The target is a DNA-binding transcriptional regulator of the ArsR family from Pseudonocardia.

Target sequence: MSHPRQVVGWAAWFAVLGDPSRLMLLVLIARDGPISVSDLAAASGLKATTVSHSLRLLRVHDMVRTARDGHTVLYRSAPHPVTDLLDRVLTPAGPAHEDAAPR

Starting nanobody binder, numbered sequentially: QVQLQESGGGLVQPGGSLRLSCAASGSLSKINTMGWYRQTPGNQRELVATINTVGFPLYADSLKGRFTISRENAENTVYLQMNSLKPEDTAIYYCKYIKKTSSGDYDFYWGQGTQVTVSS

Backbone model:
């Protein structure tokens, strides 16, 4: 059962990221976090409500976590197999190398 | 404690260009992000652009192609080149410094702002 369970788990995580908006937001957070909903909306061109809904789903799946700047909630990557994979695939020499400990 | 010194604002005609700069000093961090936000009366500060120490920029989608952010790490200075300026770019532009602390948390610092006015 371990092999089929691992496949089901990864499939569920990929299904969360099968939405281009959610994947874009996770990548932006990994590269440029900590970052607010309003800044994510500005950077992605998505409406703030769309960003908020996507972040709620990403947080439920433990892919992002929060930090604070006063009253402003900011998002950063959480330690997670998916976020580790994205760091290796999407940013081989990218902005997160010197920031490898932001999670 | 981080201090931010902004310069380069001013009055320019539509279609013109300006280059903003912001130098950071004080208790800086190796891992940081610097950038620019702008504010018009009655509105909250909005993202213009940021850039981290590795050199990856982030832009507000509406400003792509007109504004370019860059940084000089040796001088802890960030620059914003603003081209093809429009009256709607009129705002106070604020420098921001995001310091990653040794505990893994973040501290945020703001400059006092520099006025950019685009009018004929």
């Amino acid at each position: 059962m371990s092999h089929p369970r691992q496949v089901v788990g990864w499939a569920a995580w990929f299904a969360v990221l099968g939405d281009p908006s959610r994947l874009m937001l996770l990548v932006l957070i990994a590269r440029d976090g900590p970052i607010s909903v309003s800044d994510l909306a500005a950077a992605s061109g998505l409406k703030a409500t769309t960003v908020s809904h996507s972040l709620r789903l990403l947080r439920v799946h433990d892919m992002v976590r929060t930090a604070r700047d006063g009253h402003t909630v900011l998002y950063r990557s959480a330690p997670h197999p998916v976020t580790d994979l994205l760091d290796r695939v999407l940013t081989p020499a990218g902005p997160a190398h010197e920031d490898a400990a932001p999670r | 404690q981080v201090q931010l010194q902004e310069s380069g604002g001013g009055l320019v005609q539509p279609g013109g260009s300006l280059r903003l700069s912001c130098a950071a000093s004080g208790s800086l961090s190796k891992i940081n992000t610097m950038g620019w936000y702008r504010q018009t009366p009655g509105n909250q500060r909005e993202l213009v652009a940021t850039i981290n120490t590795v050199g990856f920029p982030l832009y507000a989608d509406s400003l792509k192609g007109r504004f370019t952010i860059s940084r000089e790490n040796a001088e802890n200075t960030v620059y914003l080149q603003m081209n093809s300026l429009k009256p709607e770019d009129t705002a106070i532009y604020y420098c921001k410094y995001i310091k990653k602390t040794s505990s893994g948390d973040y501290d945020f610092y703001w400059g006092q702002g520099t006025q950019v006015t685009v009018s004929s």

All structures and binding effects here are predicted, not measured.

Trial 1 makes I31F/K100Y/Y106R/F108I in the starting binder, the first parent. I31 contacts target D99, and K100 grazes target A101 and P102. In CDR3, Y106 lies against target P34 and R76, and F108 against target P34, D69 and L74. The variant is predicted to lose much of its affinity. No reliable complex emerges, possibly because both rings around target P34 are gone.

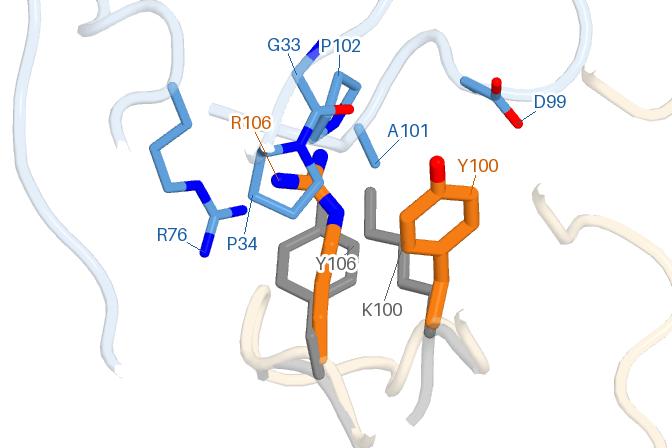
Y106R and K100Y on the parent's pose near target P34, R76 and P102, with old side chains gray, new ones orange and target residues blue. The close-ups each come from a single predicted structure, whose polar contacts are dashed; the description keeps to bonds found in a majority of the models.

Trial 2 is K30R/V54L/T101S/F108E. Of these, only F108 steadily touches the target. Binding is expected to fall far below the parent's, and the binder's placement is uncertain. A glutamate beside target D69 could replace packing with charge repulsion.

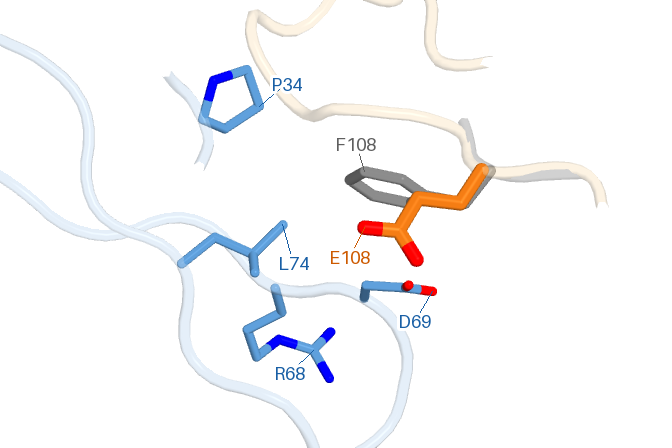
F108E on the parent's pose near target P34, D69 and L74.

Trial 3 changes CDR2 with N52I/F56L. N52 hydrogen-bonds to the backbone of target R31, and F56 rests against that arginine. With these edits, modelled engagement is far worse. No dependable pose remains; losing the flat ring or fitting isoleucine into a polar spot could be responsible.

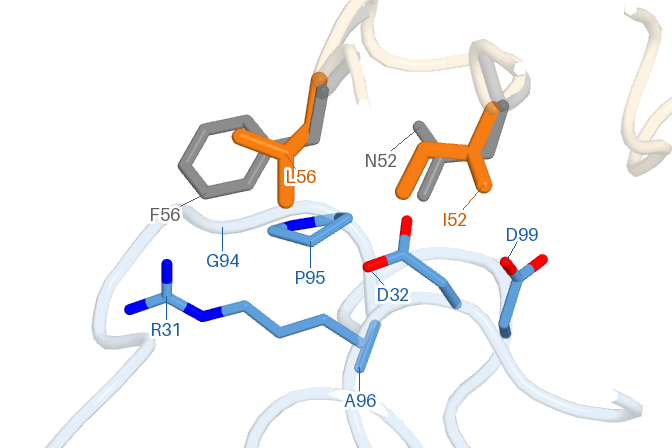
F56L and N52I on the parent's pose near target R31 and D32.

Trial 4 is T33I/V54L/I98L/F108E. T33 and V54 lack steady contacts, while I98 and F108 share target P34. The predicted effect is strongly unfavorable, with no trustworthy pose. V54L and F108E both recur from trial 2, and F108E is the likelier cause because it removes a contacting ring.

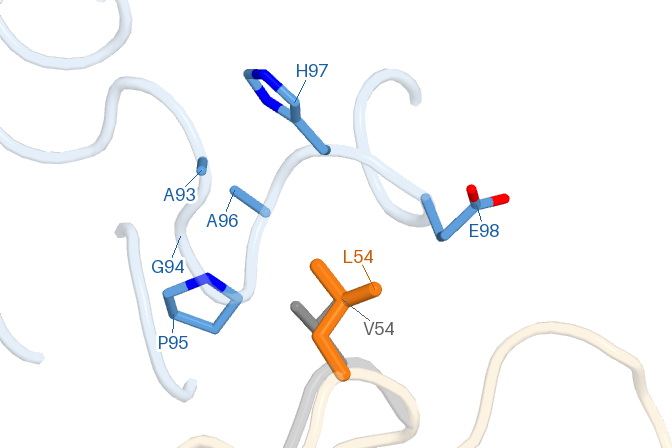
V54L on the parent's pose near target residues A93 to E98.

Trial 5, T33K/V54R, puts positive charges at two positions without steady contacts. Computationally, the variant binds better, and it becomes the parent. In a shifted pose, K33 hydrogen-bonds to the backbone of target D32 and P34, while R54 brushes target T91. F56 gains target P92, and F108 loses target P34. Lysine's reach to backbone carbonyls plausibly helps, though neither edit is tested alone.

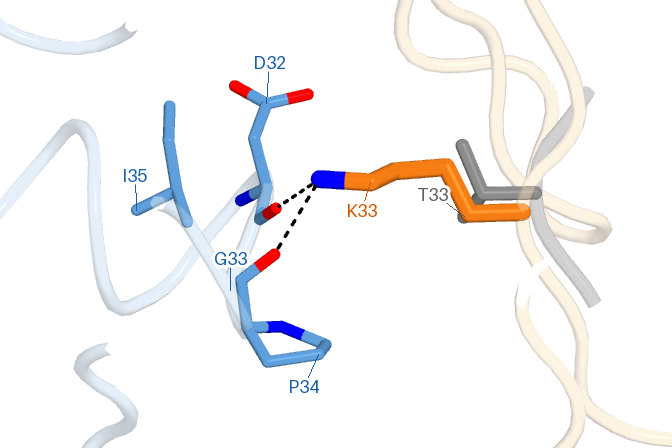
T33K beside target D32, G33 and P34.

Trial 6 is N52V/G104N/Y106R/F108S. N52 bonds to target R31, the G104 backbone bonds to target R76, and the two rings cover target P34, R76, D69 and L74. The variant is predicted to lose a great deal of affinity and cannot be placed reliably. Removing both rings and putting arginine near target R76 may each contribute.

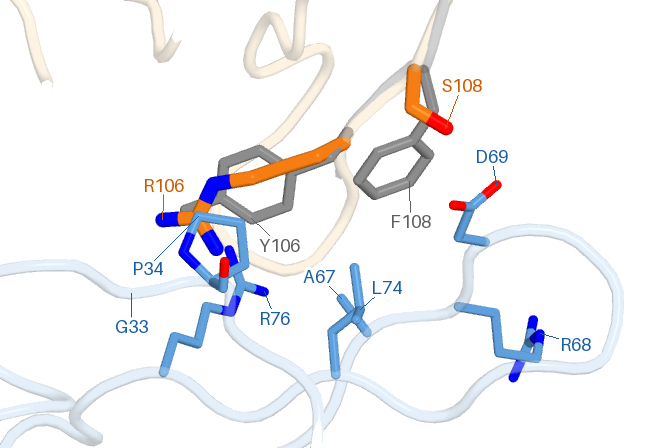
Y106R and F108S on the parent's pose near target P34, D69, L74 and R76.

Trial 7 is L58R/I98V/Y106H/F108K. L58 rests on target D32 and A43, I98 and Y106 on target P34, and F108 on target D69 and L74. Binding is expected to drop sharply. There is no credible pose to inspect, but charged side chains at 58 and 108 probably suit these packing sites poorly.

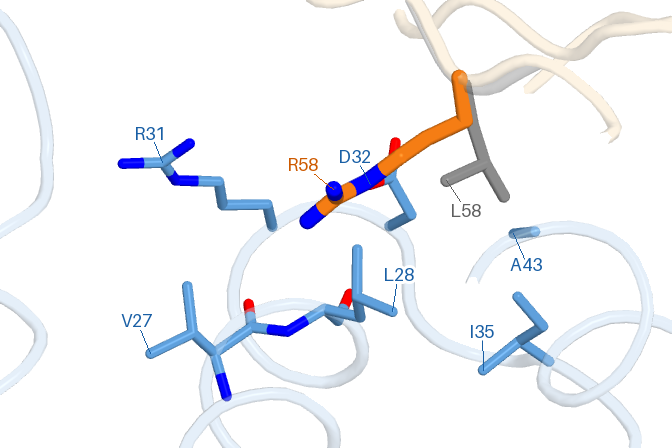
L58R on the parent's pose near target L28, D32 and A43.

Trial 8 is P57T/Y106F. P57 grazes target D32, and Y106 contacts target P34 and R76. With these edits, predicted engagement improves, giving a new parent. The T57 backbone hydrogen-bonds to target R31, perhaps because removing proline frees the main chain. F106 keeps both contacts, suggesting that the hydroxyl is dispensable. R54 also gains a salt bridge to target D87, while I98 loosens from target P34.

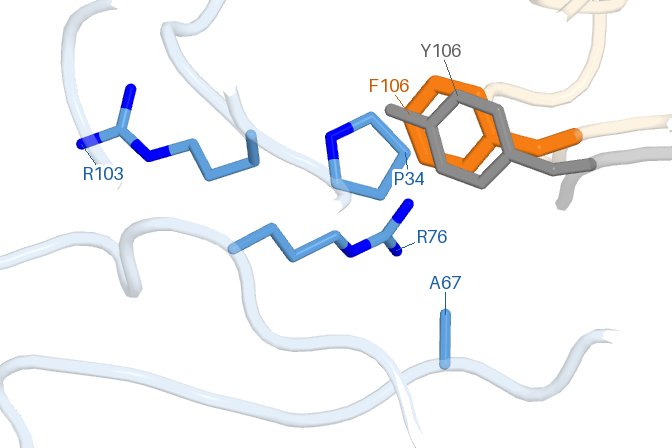
Y106F beside target P34 and R76.

Trial 9 is I31F/F56W/F106M/F108L. I31 now has no steady contact, F56 touches target R31, L90, T91 and P92, and the CDR3 rings cover target P34, R76, D69 and L74. The computed verdict is strongly unfavorable. F31 reaches target residues D99 to P102, but W56, M106 and L108 keep only target R31, P34 and D69, respectively. The new contacts apparently cannot repay the lost packing.

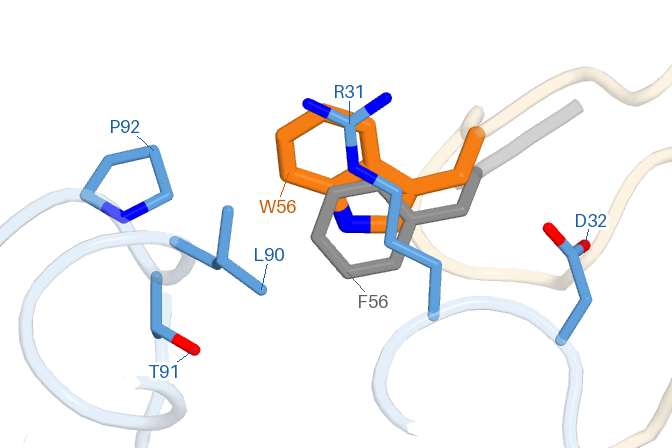
F56W beside target R31, L90, T91 and P92.

Trial 10 is N32H/N52T/T53S/I98T. N32 and T53 lack steady contacts, N52 bonds to the backbone of target R31, and I98 grazes target P34. Computationally, this binder compares favorably, and it becomes the parent. H32 hydrogen-bonds to the backbone of target G33, and F108 regains target P34. These gains may outweigh the bond that T52 gives up; contacts at 53 and 98 are unchanged.

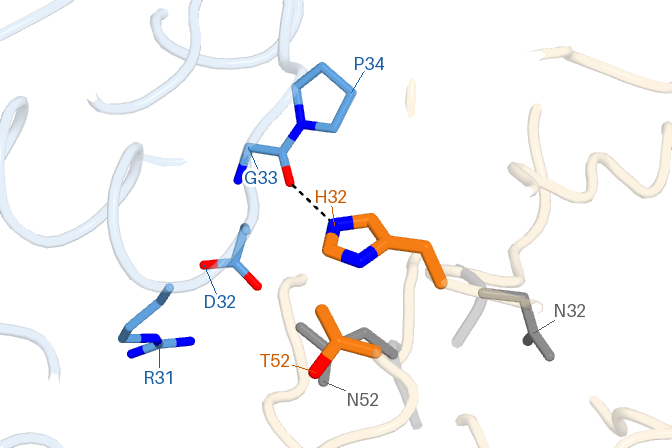
N52T and N32H beside target R31, D32 and G33.

Trial 11 is G55Q/F56L/G104L/F108I. G55 brushes target P92, F56 spans target R31 and L90 to P92, G104 bonds to target R76, and F108 covers target P34, D69 and L74. The variant is predicted to lose affinity heavily. The pose moves, L56 keeps only target R31, and I108 only target D69. The H32 and G104 bonds disappear, as does the salt bridge from binder K96 to target D69. Aliphatic side chains seem unable to replace the rings.

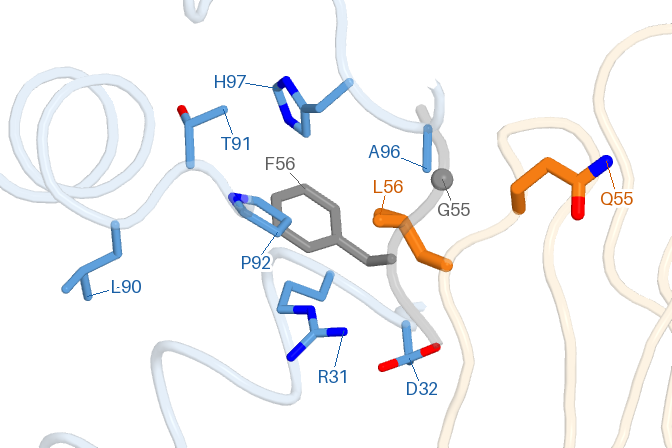
F56L and G55Q beside target R31, L90 and P92.

Trial 12 is G55E/F56S/Y59D/F108W. It changes the same two rings, along with G55 and Y59, which graze target P92 and A43. Binding is expected to decrease greatly. In a shifted pose, S56 hydrogen-bonds to target D32, W108 keeps only target D69, and H32 loses its bond. Neither a polar contact nor a larger ring appears to substitute for phenylalanine packing.

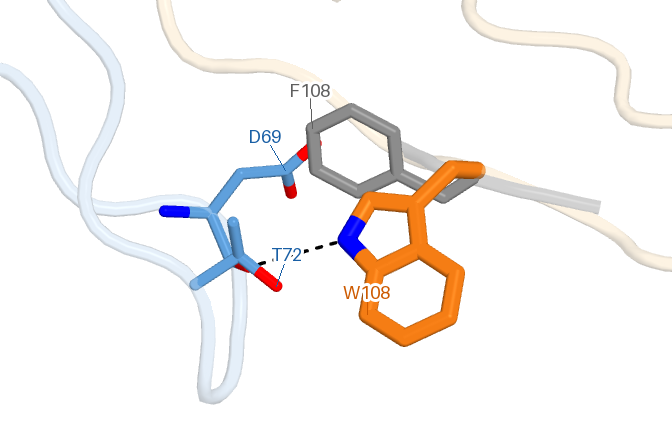
F108W near target D69 and T72, with the parent laid onto the new pose.

Trial 13 is I51V/T52I. I51 has no steady contact, and T52 lightly touches target R31 and D32. With these edits, modelled engagement is worse. The binder shifts, gaining contacts with target D99 and P102, while H32 loses its bond and F56 leaves target L90 and T91. Extra bulk at 52 may displace the loops.

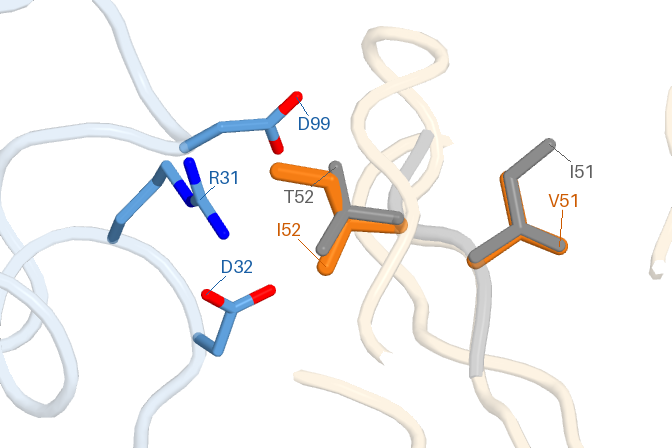
T52I and I51V near target R31, D32 and D99, with the parent laid onto the new pose.

Trial 14, H32N/T52N/T98I/F106Y, restores starting residues. H32 bonds to target G33, T52 and T98 make only glancing contacts, and F106 meets target P34 and R76. The prediction is unfavorable. N52 recovers its bond to target R31, but the bonds from binder positions 32 and 57 vanish, and F108 leaves target P34. The recovered bond seems a poor exchange.

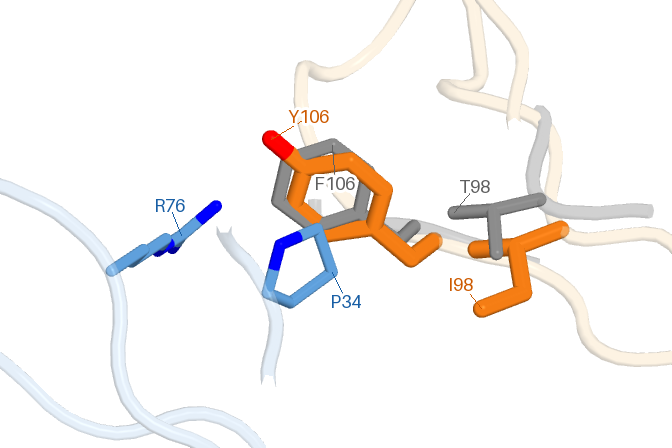
F106Y and T98I beside target P34 and R76.

Trial 15 is T52Q/G55T. T52 skims target R31 and D32, and G55 skims target P92. Computationally, the variant binds less well. Q52 hydrogen-bonds to both of those neighbours, R31 and D32, but the pose shifts: H32 loses its bond, F56 leaves target R31 and L90, and binder K100 approaches the like-charged target R76. The added bonds may come at the expense of overall fit.

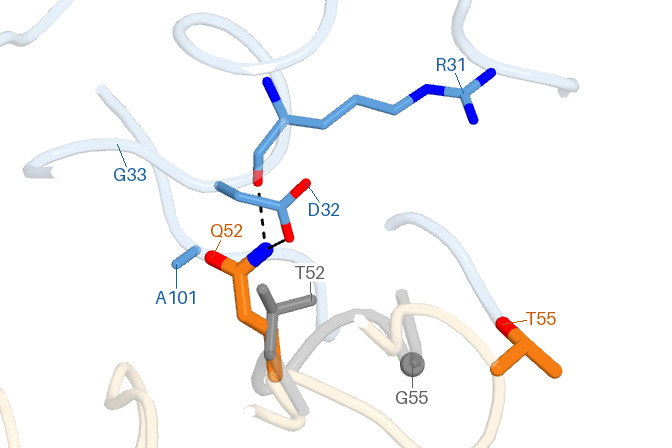
T52Q and G55T near target R31, D32 and G33, with the parent laid onto the new pose.

Trial 16 is F56M/Y59F. F56 bridges target R31 and L90 to P92, while Y59 grazes target A43. The variant is predicted to lose affinity. M56 retains only target R31, and F59 remains peripheral, so the lost ring is the likelier cause.

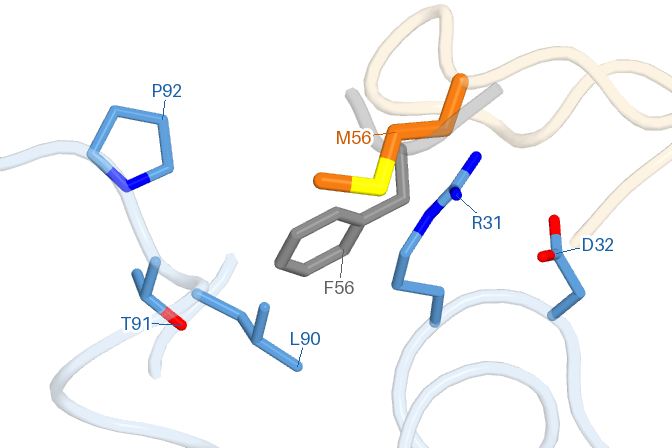
F56M beside target R31, L90, T91 and P92.

Trial 17 is H32N/R54Q/T57P/F106Y. H32, R54 and T57 hydrogen-bond to target G33, L90 and R31, respectively, and F106 lies against target P34 and R76. Binding is expected to decrease. Y106 keeps its contacts, but those bonds disappear, and F56 slips off target L90 and T91 as the pose moves. The loss therefore probably arises in CDR1 and CDR2.

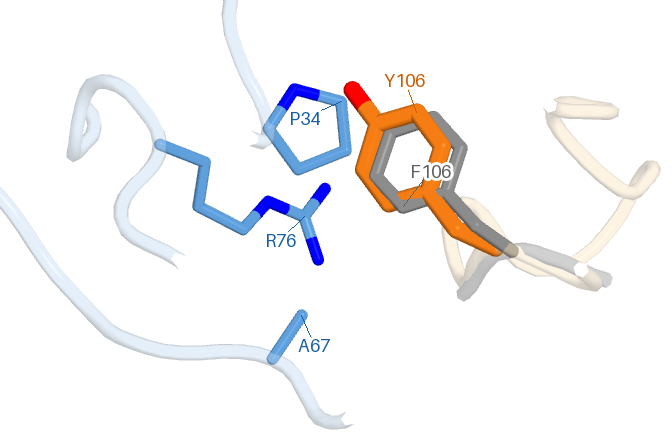
F106Y beside target P34, A67 and R76.

Trial 18 is I51M/G104L. I51 lacks a steady partner, and the G104 backbone bonds to target R76. With these edits, predicted engagement is weaker. L104 leans against that arginine without the hydrogen bond, which may require glycine's backbone flexibility.

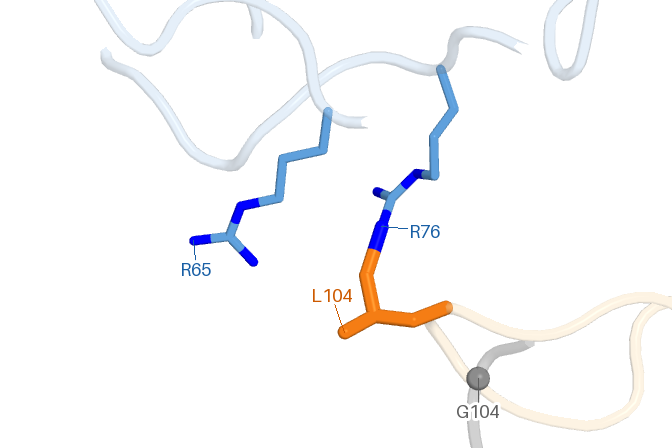
G104L beside target R65 and R76.

Trial 19 is I51T/Y59F. I51 makes no steady contact, and Y59 only brushes target A43. The predicted effect is about neutral, so the parent stays. Both positions remain peripheral. F108 gains target R68 and binder W110 bonds to target D69, without evident benefit. This tolerance points toward F56M and G104L as the costly edits in trials 16 and 18.

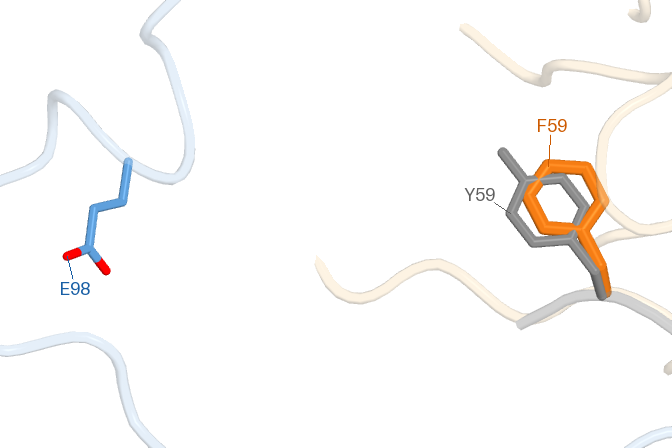
Y59F with target E98.

The best design comes from trial 10 and is predicted to bind far better than the start, with a confidently modelled interface. It carries N32H/T33K/N52T/T53S/V54R/P57T/I98T/Y106F.

Final sequence: QVQLQESGGGLVQPGGSLRLSCAASGSLSKIHKMGWYRQTPGNQRELVATITSRGFTLYADSLKGRFTISRENAENTVYLQMNSLKPEDTAIYYCKYTKKTSSGDFDFYWGQGTQVTVSS

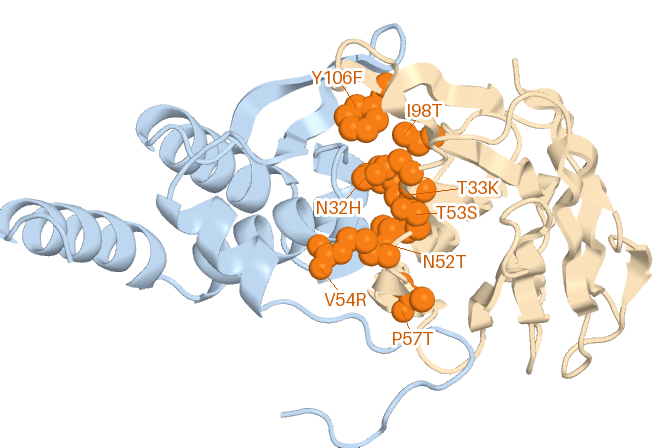
The final complex, with the target pale blue, the binder pale orange and side chains that differ from the start as orange spheres.

Against this target, the predictions favor phenylalanine at three binder positions: 56 against target R31 and L90 to P92, 106 against target P34 and R76, and 108 against target P34, D69 and L74. They also favor side chains that hydrogen-bond to the target's backbone, as H32, K33 and R54 do, together with main-chain bonds from T57 and G104 and a small residue such as threonine at 52. Because the edits come in groups, these individual preferences are inferences.

The modelled interface also rests on binder Y37, L47, L58 and D61 along the target helix bearing D39, A42 and A43, and on salt bridges from binder K96 to target D69 and binder D105 to target R76. Of these binder residues, only L58 is ever edited.

The predictions disfavor aliphatic, polar or oversized replacements for F56 and F108, basic residues or methionine at 106, and added bulk at 52 or 104. New contacts tend not to pay when they pull the rings off their partners.